Designing a minibinder against a DUF2511 domain-containing protein

How does a small helical protein hold on to a surface of strands and loops where hydrophobic side chains lie among charged ones? Covering the former sheds water favorably, while covering the latter is costly unless they find partners. That is the problem posed by this DUF2511 domain-containing protein from Enterobacterales.

Target: MKKLILLALTLSFCGTALAKENSEAVFKRDFSDEWPLSFDRAVLTCVPGNGVFVINPMSEIKYPINGIAQGLAKSGRVKAGDLNSVWLDDPDYPGTKKSIGVLLDKGLELCD

Starting binder: SLKKKIIDFLFSYVKKRKKISFEDAVKEFSEILGVKIDFEIEILFKKLLLYFLVLIFEEEDYKIPEEVVKKIEEKIKKQ

The two are predicted to dock like this:
Amino acid sequence: MKKLILLALTLSFCGTALAKENSEAVFKRDFSDEWPLSFDRAVLTCVPGNGVFVINPMSEIKYPINGIAQGLAKSGRVKAGDLNSVWLDDPDYPGTKKSIGVLLDKGLELCD
Amino acid sequence: SLKKKIIDFLFSYVKKRKKISFEDAVKEFSEILGVKIDFEIEILFKKLLLYFLVLIFEEEDYKIPEEVVKKIEEKIKKQ
Repeated sequence: MKKLILLALTLSFCGTALAKENSEAVFKRDFSDEWPLSFDRAVLTCVPGNGVFVINPMSEIKYPINGIAQGLAKSGRVKAGDLNSVWLDDPDYPGTKKSIGVLLDKGLELCD
Repeated sequence: SLKKKIIDFLFSYVKKRKKISFEDAVKEFSEILGVKIDFEIEILFKKLLLYFLVLIFEEEDYKIPEEVVKKIEEKIKKQ
């Protein structure tokens, strides 16, 4: 009886039914000149806690695109690649990168 | 064949959806194929789902990852 109560409390503590990872494919051809990545097709995903990643489906490498996702990657909770390696330079502002904001805005819409 | 059922499920599932939940997709895969989902099958299925999310919209030929499909098939047959 005490073991069944403990097991029920453990199951309630896991909470996996409350949060989902949601994903959507995105393509360079749909973003005109605003596409900021060196690969032209990707999967946006929002993990529980509102971390937004962009995934190269060919390499399966996840790249964090917001602070929450960067924290998950730094802590080792999510294996991630270096976004700078695939993040295009901004020709209008030498020494800077293109805005990631178009992908982040769409990725945040996946968070529930 | 089981391989064909897996591939047909993935094409059908992603063709009709813009936004997917991996948890919901795994559940429906289990229900339709009558398969228990363990941690290894879930990981392999999520890899396939990632590929199929982009595959259906490809302008160029995109190859199905046959080794991942084979691994899932093998694990299901052991159940």

All structures and binding effects here are computed, not measured. Each variant mutates the incumbent, the best binder so far, and is compared with it.

What happens if the starting binder takes Tyr51→Asp, Phe57→Leu and Glu58→Lys together? Prediction: affinity decreases, and the starting design stays. Phe57 lies against target Phe27, Glu58 forms a salt bridge with target Arg41, and Tyr51 grazes target Pro57 and Met58. The variant cannot be placed reliably, but lysine facing arginine and aspartate beside hydrophobic groups are both plausible liabilities.

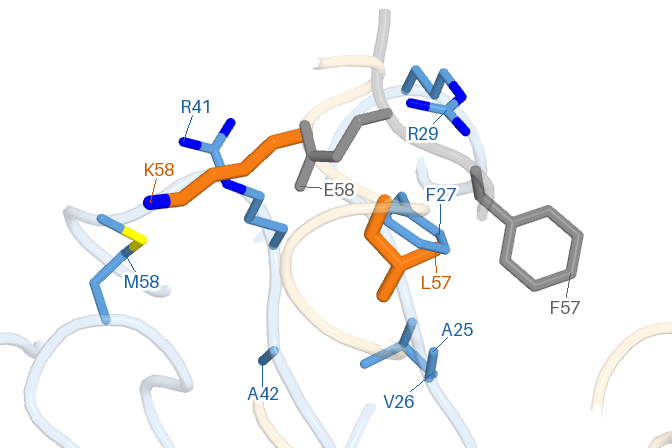
Phe57→Leu and Glu58→Lys are overlaid on the earlier pose near target Phe27 and Arg41, with old side chains gray, new ones orange and target residues blue. Throughout, dashed lines are the polar contacts of just the one model drawn; the text counts only contacts that most of the models share.

What about Ile20→Val with Tyr51→Leu? Prediction: affinity increases, making this the incumbent. Loop residue 20 keeps its backbone hydrogen bond to target Ser23. In the third helix, Leu51 settles against target Pro57, which tyrosine only brushed. That hydrophobic fit may outweigh packing lost at binder Phe22 and Leu50, though neither mutation is tested alone.

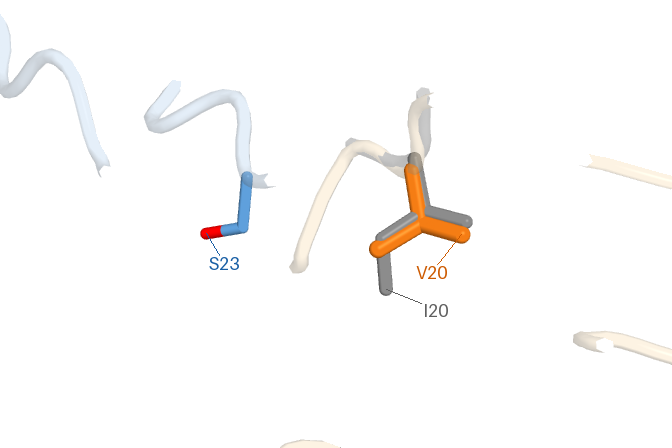
Ile20→Val is shown beside target Ser23.

Suppose those positions change again, to Val20→Tyr and Leu51→Val? Prediction: affinity decreases sharply, so both are discarded. No dependable pose emerges. A large ring might disturb the backbone pairing with target Ser23, and the shorter valine might cover target Pro57 less well.

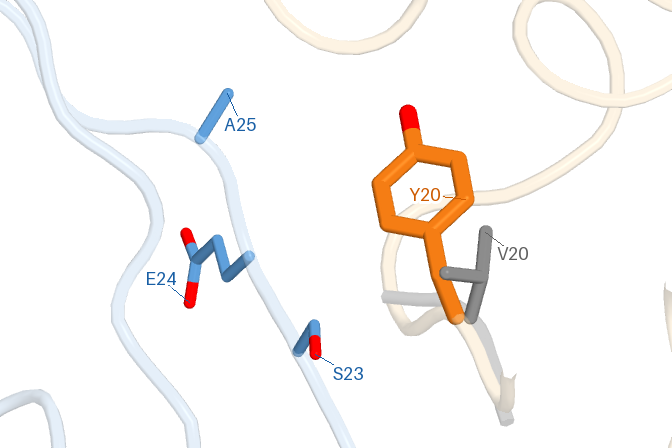
Val20→Tyr appears near target Ser23, Glu24 and Ala25.

How does the binder respond to Ser21→Trp and Phe57→Tyr? Prediction: a large decrease in affinity leaves the incumbent in place. Ser21 sits in a loop against target Lys20, where tryptophan may be too bulky, and tyrosine adds a hydroxyl to the ring that meets target Phe27. With the new pose uncertain, either could be responsible.

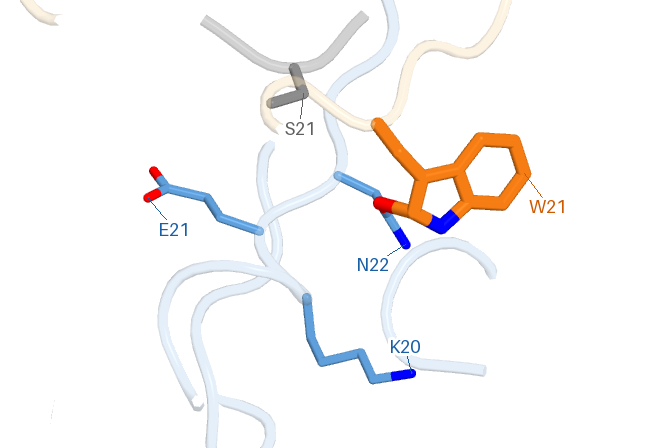
Ser21→Trp is drawn with target Lys20, Glu21 and Asn22.

What follows from Lys19→Met and Asp24→Asn, each removing a charge? Prediction: affinity decreases steeply, and the pair is dropped. Met19 still rests on target Asn22 and Leu110. Asp24, in the second helix, has a salt bridge to target Lys20, whereas neutral Asn24 makes no lasting contact. Losing that ion pair is the likelier cause.

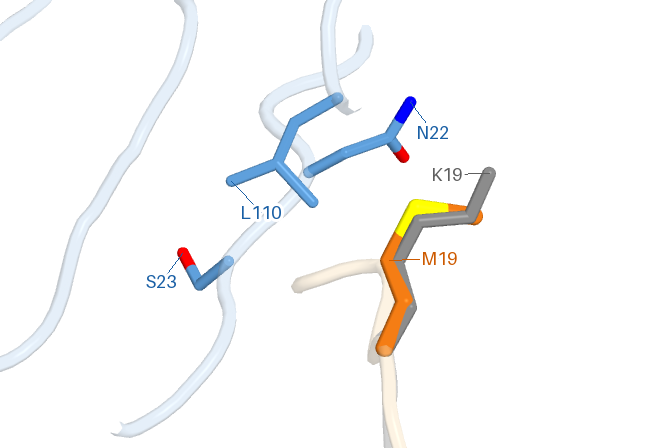
Lys19→Met is shown with target Asn22, Ser23 and Leu110.

Now consider Phe22→Tyr with Leu50→Phe: which way does it go? Prediction: affinity increases greatly, and both mutations are carried forward. Residue 22 keeps its backbone hydrogen bond to target Glu21. Phe50, in the third helix, covers target Val43 and Ile55 as leucine did and also reaches target Ser23, suggesting that a broad ring fills this hydrophobic patch better. Binder Ser21 gains a hydrogen bond to target Asn22, while binder Leu53 loosens from target Val43.

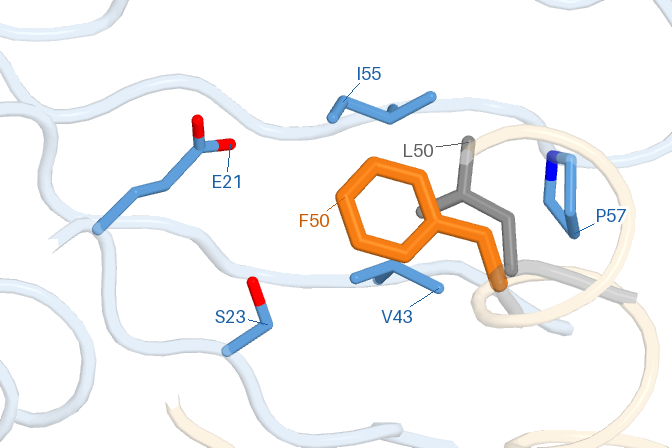
Leu50→Phe is shown among target Ser23, Val43 and Ile55.

What if Lys46→Tyr accompanies Phe50→Leu? Prediction: affinity decreases markedly, and the incumbent holds. Lys46, on the third helix, forms a salt bridge with target Glu21, although it also lies near target Lys62. The variant has no trustworthy pose, but it gives up both that positive charge and the ring over target Val43 and Ile55.

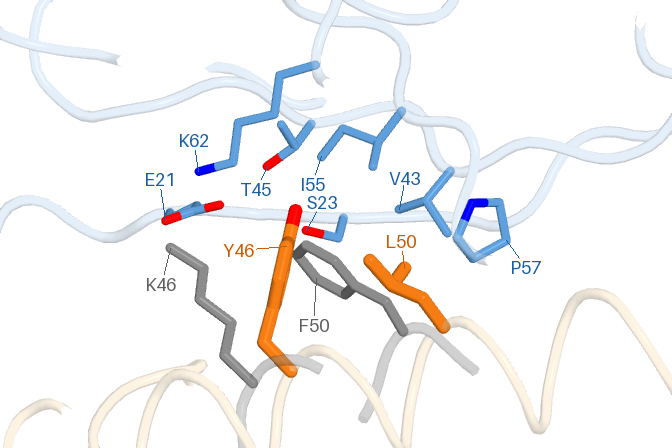
Phe50→Leu and Lys46→Tyr are overlaid on the earlier pose near target Glu21, Val43, Ile55 and Lys62.

And if Lys46→Tyr comes with Leu53→Met instead? Prediction: affinity again decreases by a wide margin, so neither is kept. Leu53 only skims target Ser23, Ala25 and Val43, and the new pose is unresolved. Since Tyr46 is common to both variants, the attraction to target Glu21 may matter more than the repulsion from target Lys62.

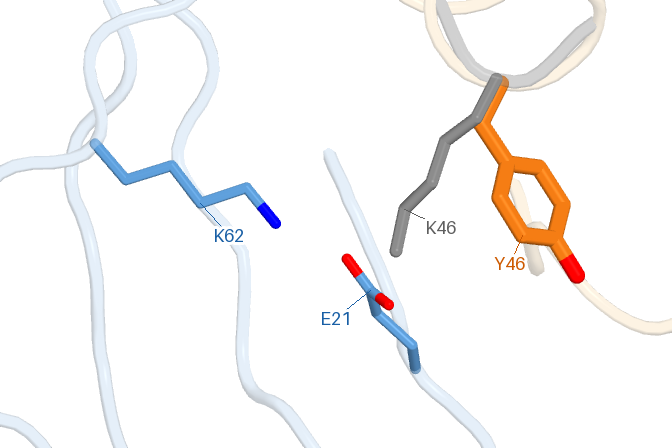
Lys46→Tyr is overlaid on the earlier pose with target Glu21 and Lys62.

What do Lys3→Ser and Phe50→Leu do? Prediction: a large affinity decrease rules the pair out. Residue 3, in the first helix, makes no steady contact in either form. Leu50 retains target Val43 and Ile55 but no longer reaches target Ser23, and binder Ser21 loses its hydrogen bond to target Asn22. This points toward the missing ring.

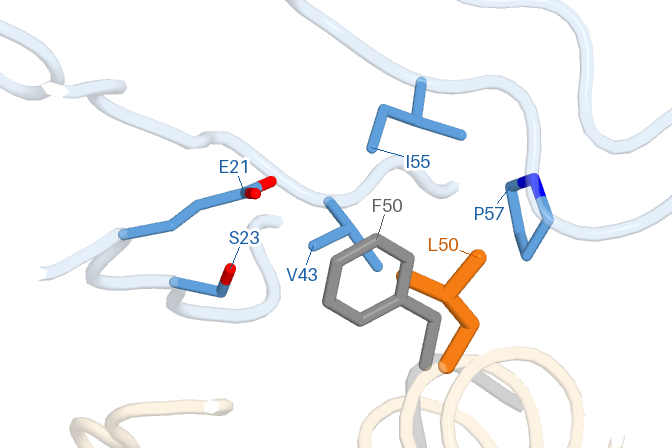
Phe50→Leu is drawn with target Ser23, Val43 and Ile55.

How do Lys18→Leu and Glu59→Arg, both in loops, fare? Prediction: affinity decreases substantially, and the incumbent remains. Lys18 lightly touches target Ser23, Glu24 and Ala25, and Glu59 has no stable partner, so contacts explain little. The variant's placement is uncertain, though an arginine near target Arg29 and Arg41 could be repelled.

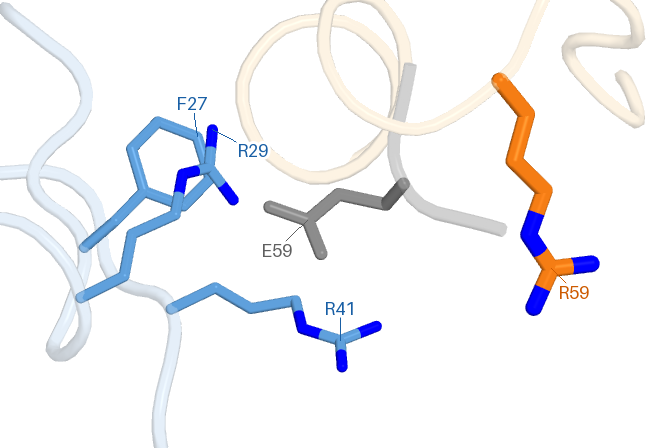
Glu59→Arg is overlaid on the earlier pose near target Phe27, Arg29 and Arg41.

What comes of combining Lys3→Ser, Tyr22→Phe and Leu53→Met? Prediction: affinity increases, and all three enter the incumbent. Ser3 stays off the interface, and Phe22 preserves the backbone bond to target Glu21. Met53 lies snugly against target Ser23, Glu24 and Val43, where leucine made only glancing contact. Its longer, flexible chain plausibly helps, even as binder Phe50 withdraws from target Ser23. Ser3 and Met53 now look less likely to have caused the earlier losses.

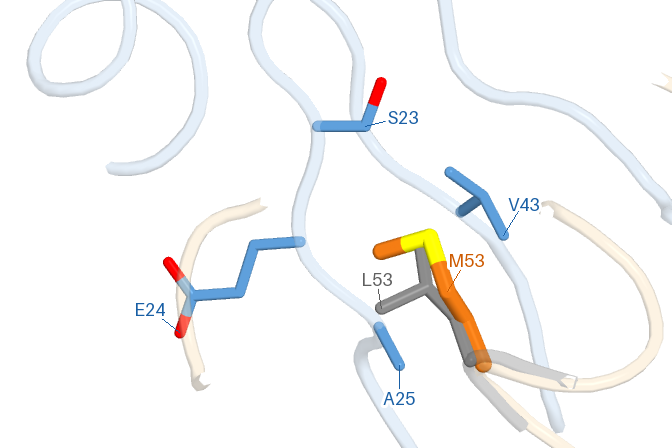
Leu53→Met is shown against target Ser23, Glu24, Ala25 and Val43.

What of two conservative mutations in the binder, Lys15→Arg and Glu60→Asp? Prediction: an increase in affinity makes this the new incumbent. Residue 15 has no steady contact before or after. Loop residue Asp60 forms a salt bridge with target Arg41 that glutamate did not, perhaps because the shorter chain positions its carboxylate better. Binder Val54 gains a backbone hydrogen bond to that arginine and contact with target Ala42. In exchange, binder Phe57 leaves target Phe27, and binder Lys63 comes near the arginine's like charge.

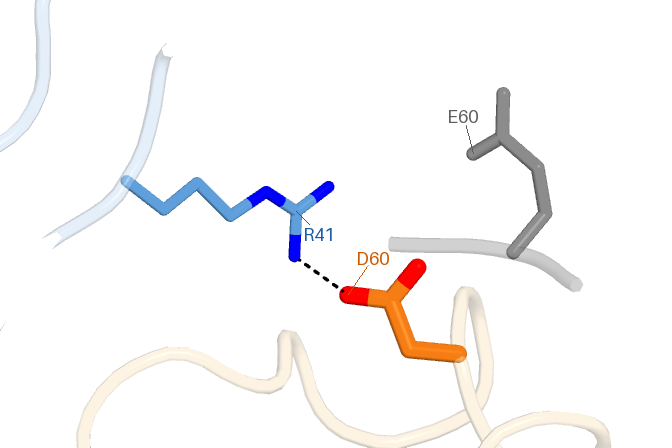
Glu60→Asp is shown beside target Arg41, with the old binder overlaid on the new pose.

Where do Lys18→Met and Met53→Val lead? Prediction: affinity decreases heavily, and both are set aside. No reliable pose is found. Valine is short and less suited to a helix, so it probably cannot match methionine across target Ser23, Glu24 and Val43. Removing Lys18's charge near target Glu24 may also contribute.

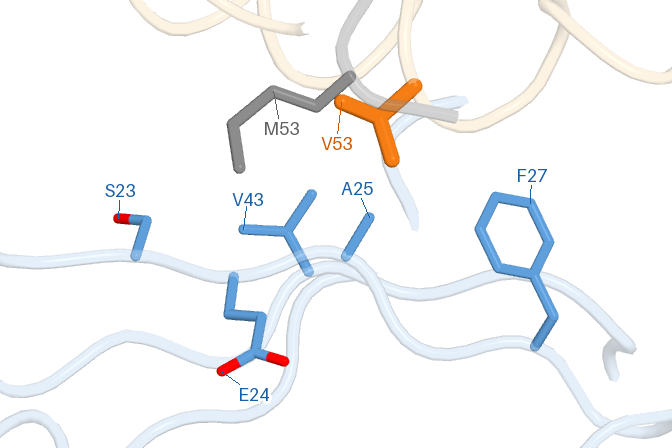
Met53→Val is overlaid on the earlier pose near target Ser23, Glu24 and Val43.

What is the effect of Lys47→Glu and Leu51→Val on the third helix? Prediction: affinity decreases, leaving the incumbent unchanged. Lys47's salt bridge with target Glu60 becomes a meeting of like charges. Val51 still touches target Pro57 but loses target Met58, which Leu51 now reaches. Both changes look unfavorable, and their shares cannot be separated.

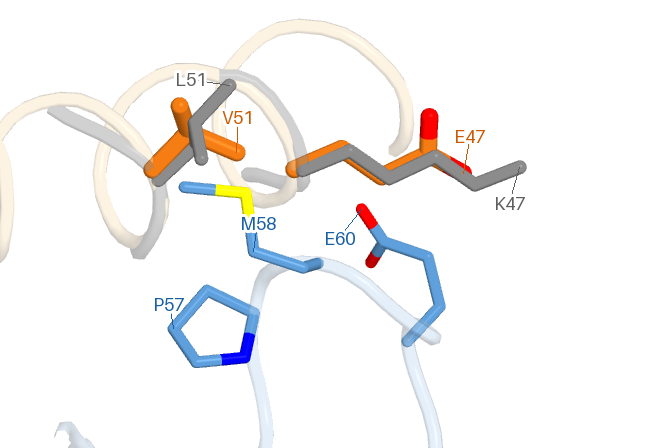
Leu51→Val and Lys47→Glu appear with target Pro57, Met58 and Glu60.

How about Ser21→Asp with Val54→Met? Prediction: there is a pronounced decrease in affinity, so the incumbent stands. Val54 nestles among target Phe27, Arg41, Ala42 and Pro57, where a longer chain may not fit. Aspartate brings a negative charge near target Glu21, which serine merely grazes. Without a credible pose, both explanations are tentative.

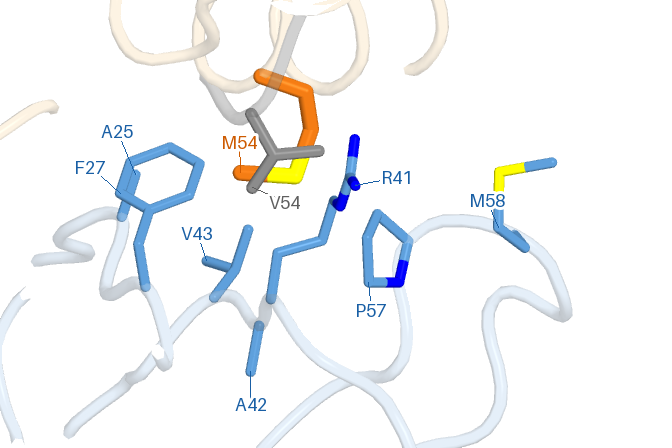
Val54→Met is drawn among target Phe27, Arg41, Ala42 and Pro57.

What if Val20→Tyr is paired with Glu23→Lys? Prediction: affinity decreases strongly, and neither is adopted. The pose is indeterminate, as with the previous Tyr20 variant. Binder Glu23 rests on target Lys20 and hydrogen-bonds to the backbone of target Glu21, so a lysine there could lose that bond and face a like charge.

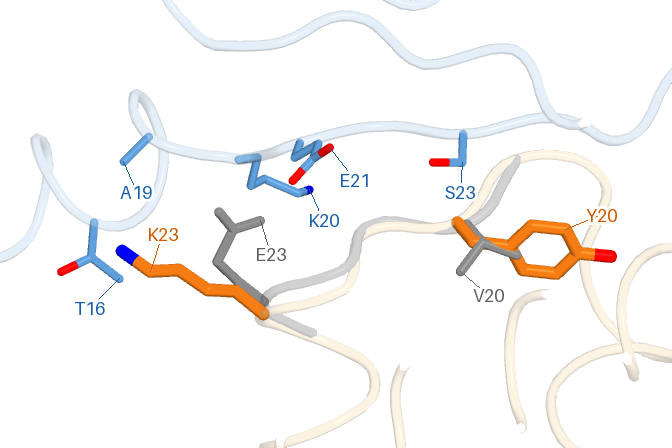
Val20→Tyr and Glu23→Lys are shown near target Lys20, Glu21 and Ser23.

What results from Phe39→Lys with Phe50→Leu? Prediction: affinity decreases, so both phenylalanines stay. Residue 39 has no persistent target contact either way. Leu50 adds target Pro57 to Val43 and Ile55, and binder Ile56 meets target Phe27 and Arg29. However, target Glu21 loses its backbone bond to binder Phe22 and its salt bridge to binder Lys46. The ring at 50 may help keep the binder seated for those polar interactions.

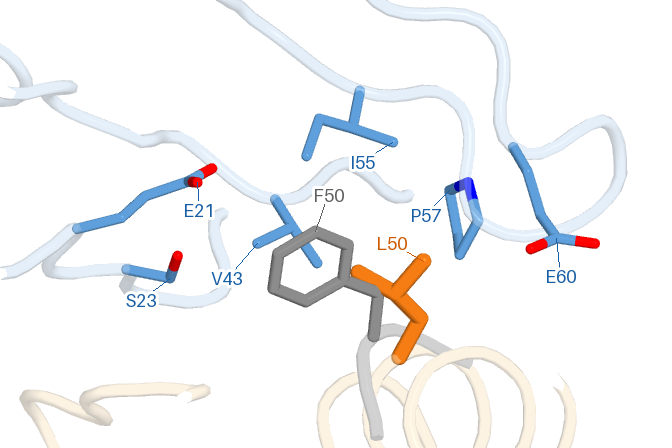
Phe50→Leu appears with target Glu21, Val43, Ile55 and Pro57.

How do Glu23→Gln, Val54→Trp and Lys63→Ala act together? Prediction: affinity decreases considerably, and the incumbent is retained. The variant cannot be positioned with confidence. Alanine should relieve repulsion from target Arg41, but glutamine removes a negative charge beside target Lys20, and tryptophan probably overfills the space that valine occupies.

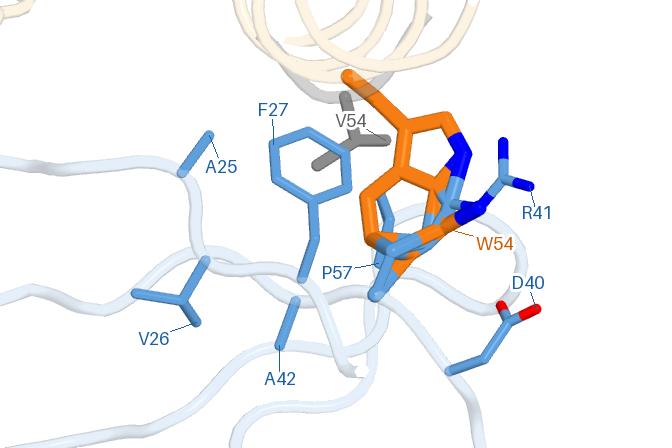
Val54→Trp is shown among target Phe27, Arg41, Ala42 and Pro57.

The best design overall is therefore the incumbent formed by Lys15→Arg and Glu60→Asp. It differs from the start by Lys3→Ser, Lys15→Arg, Ile20→Val, Leu50→Phe, Tyr51→Leu, Leu53→Met and Glu60→Asp. Its interface is modelled with confidence, and its predicted affinity is far higher.

Final binder: SLSKKIIDFLFSYVRKRKKVSFEDAVKEFSEILGVKIDFEIEILFKKLLFLFMVLIFEEDDYKIPEEVVKKIEEKIKKQ

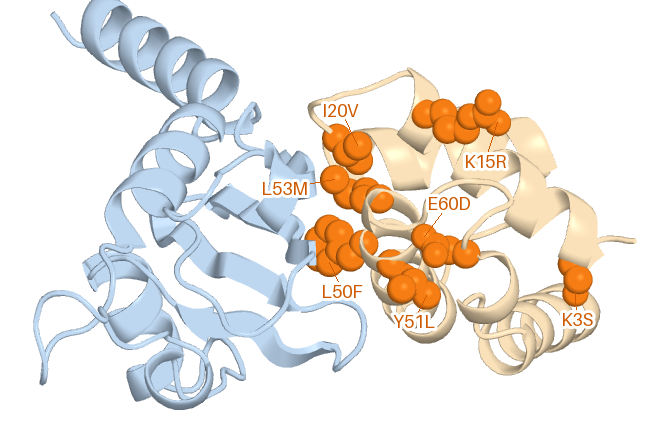
The final complex shows the target in pale blue, the binder in pale orange and side chains that differ from the start as orange spheres.

So what does this target want? The predictions favor a hydrophobic face on the binder's third helix: aromatic Phe50 over target Val43 and Ile55, Leu51 on target Pro57 and Met58, flexible Met53 along target Ser23, Glu24 and Val43, and compact Val54 between target Phe27 and Pro57. Beside it, binder Val20 and Phe22 pair through their backbones with target Ser23 and Glu21, and binder Lys19 rests on target Asn22 and Leu110.

Around this core, they favor complementary charge: acidic binder residues at 23 and 24 for target Lys20, lysines at 46 and 47 for target Glu21 and Glu60, and aspartate at 60 for target Arg41. They argue against neutralizing or reversing those charges, adding bulk at binder positions 20, 21 or 54, and shrinking the favored side chains at 50, 51 or 53. Because every variant combines mutations, each single-position preference remains an inference.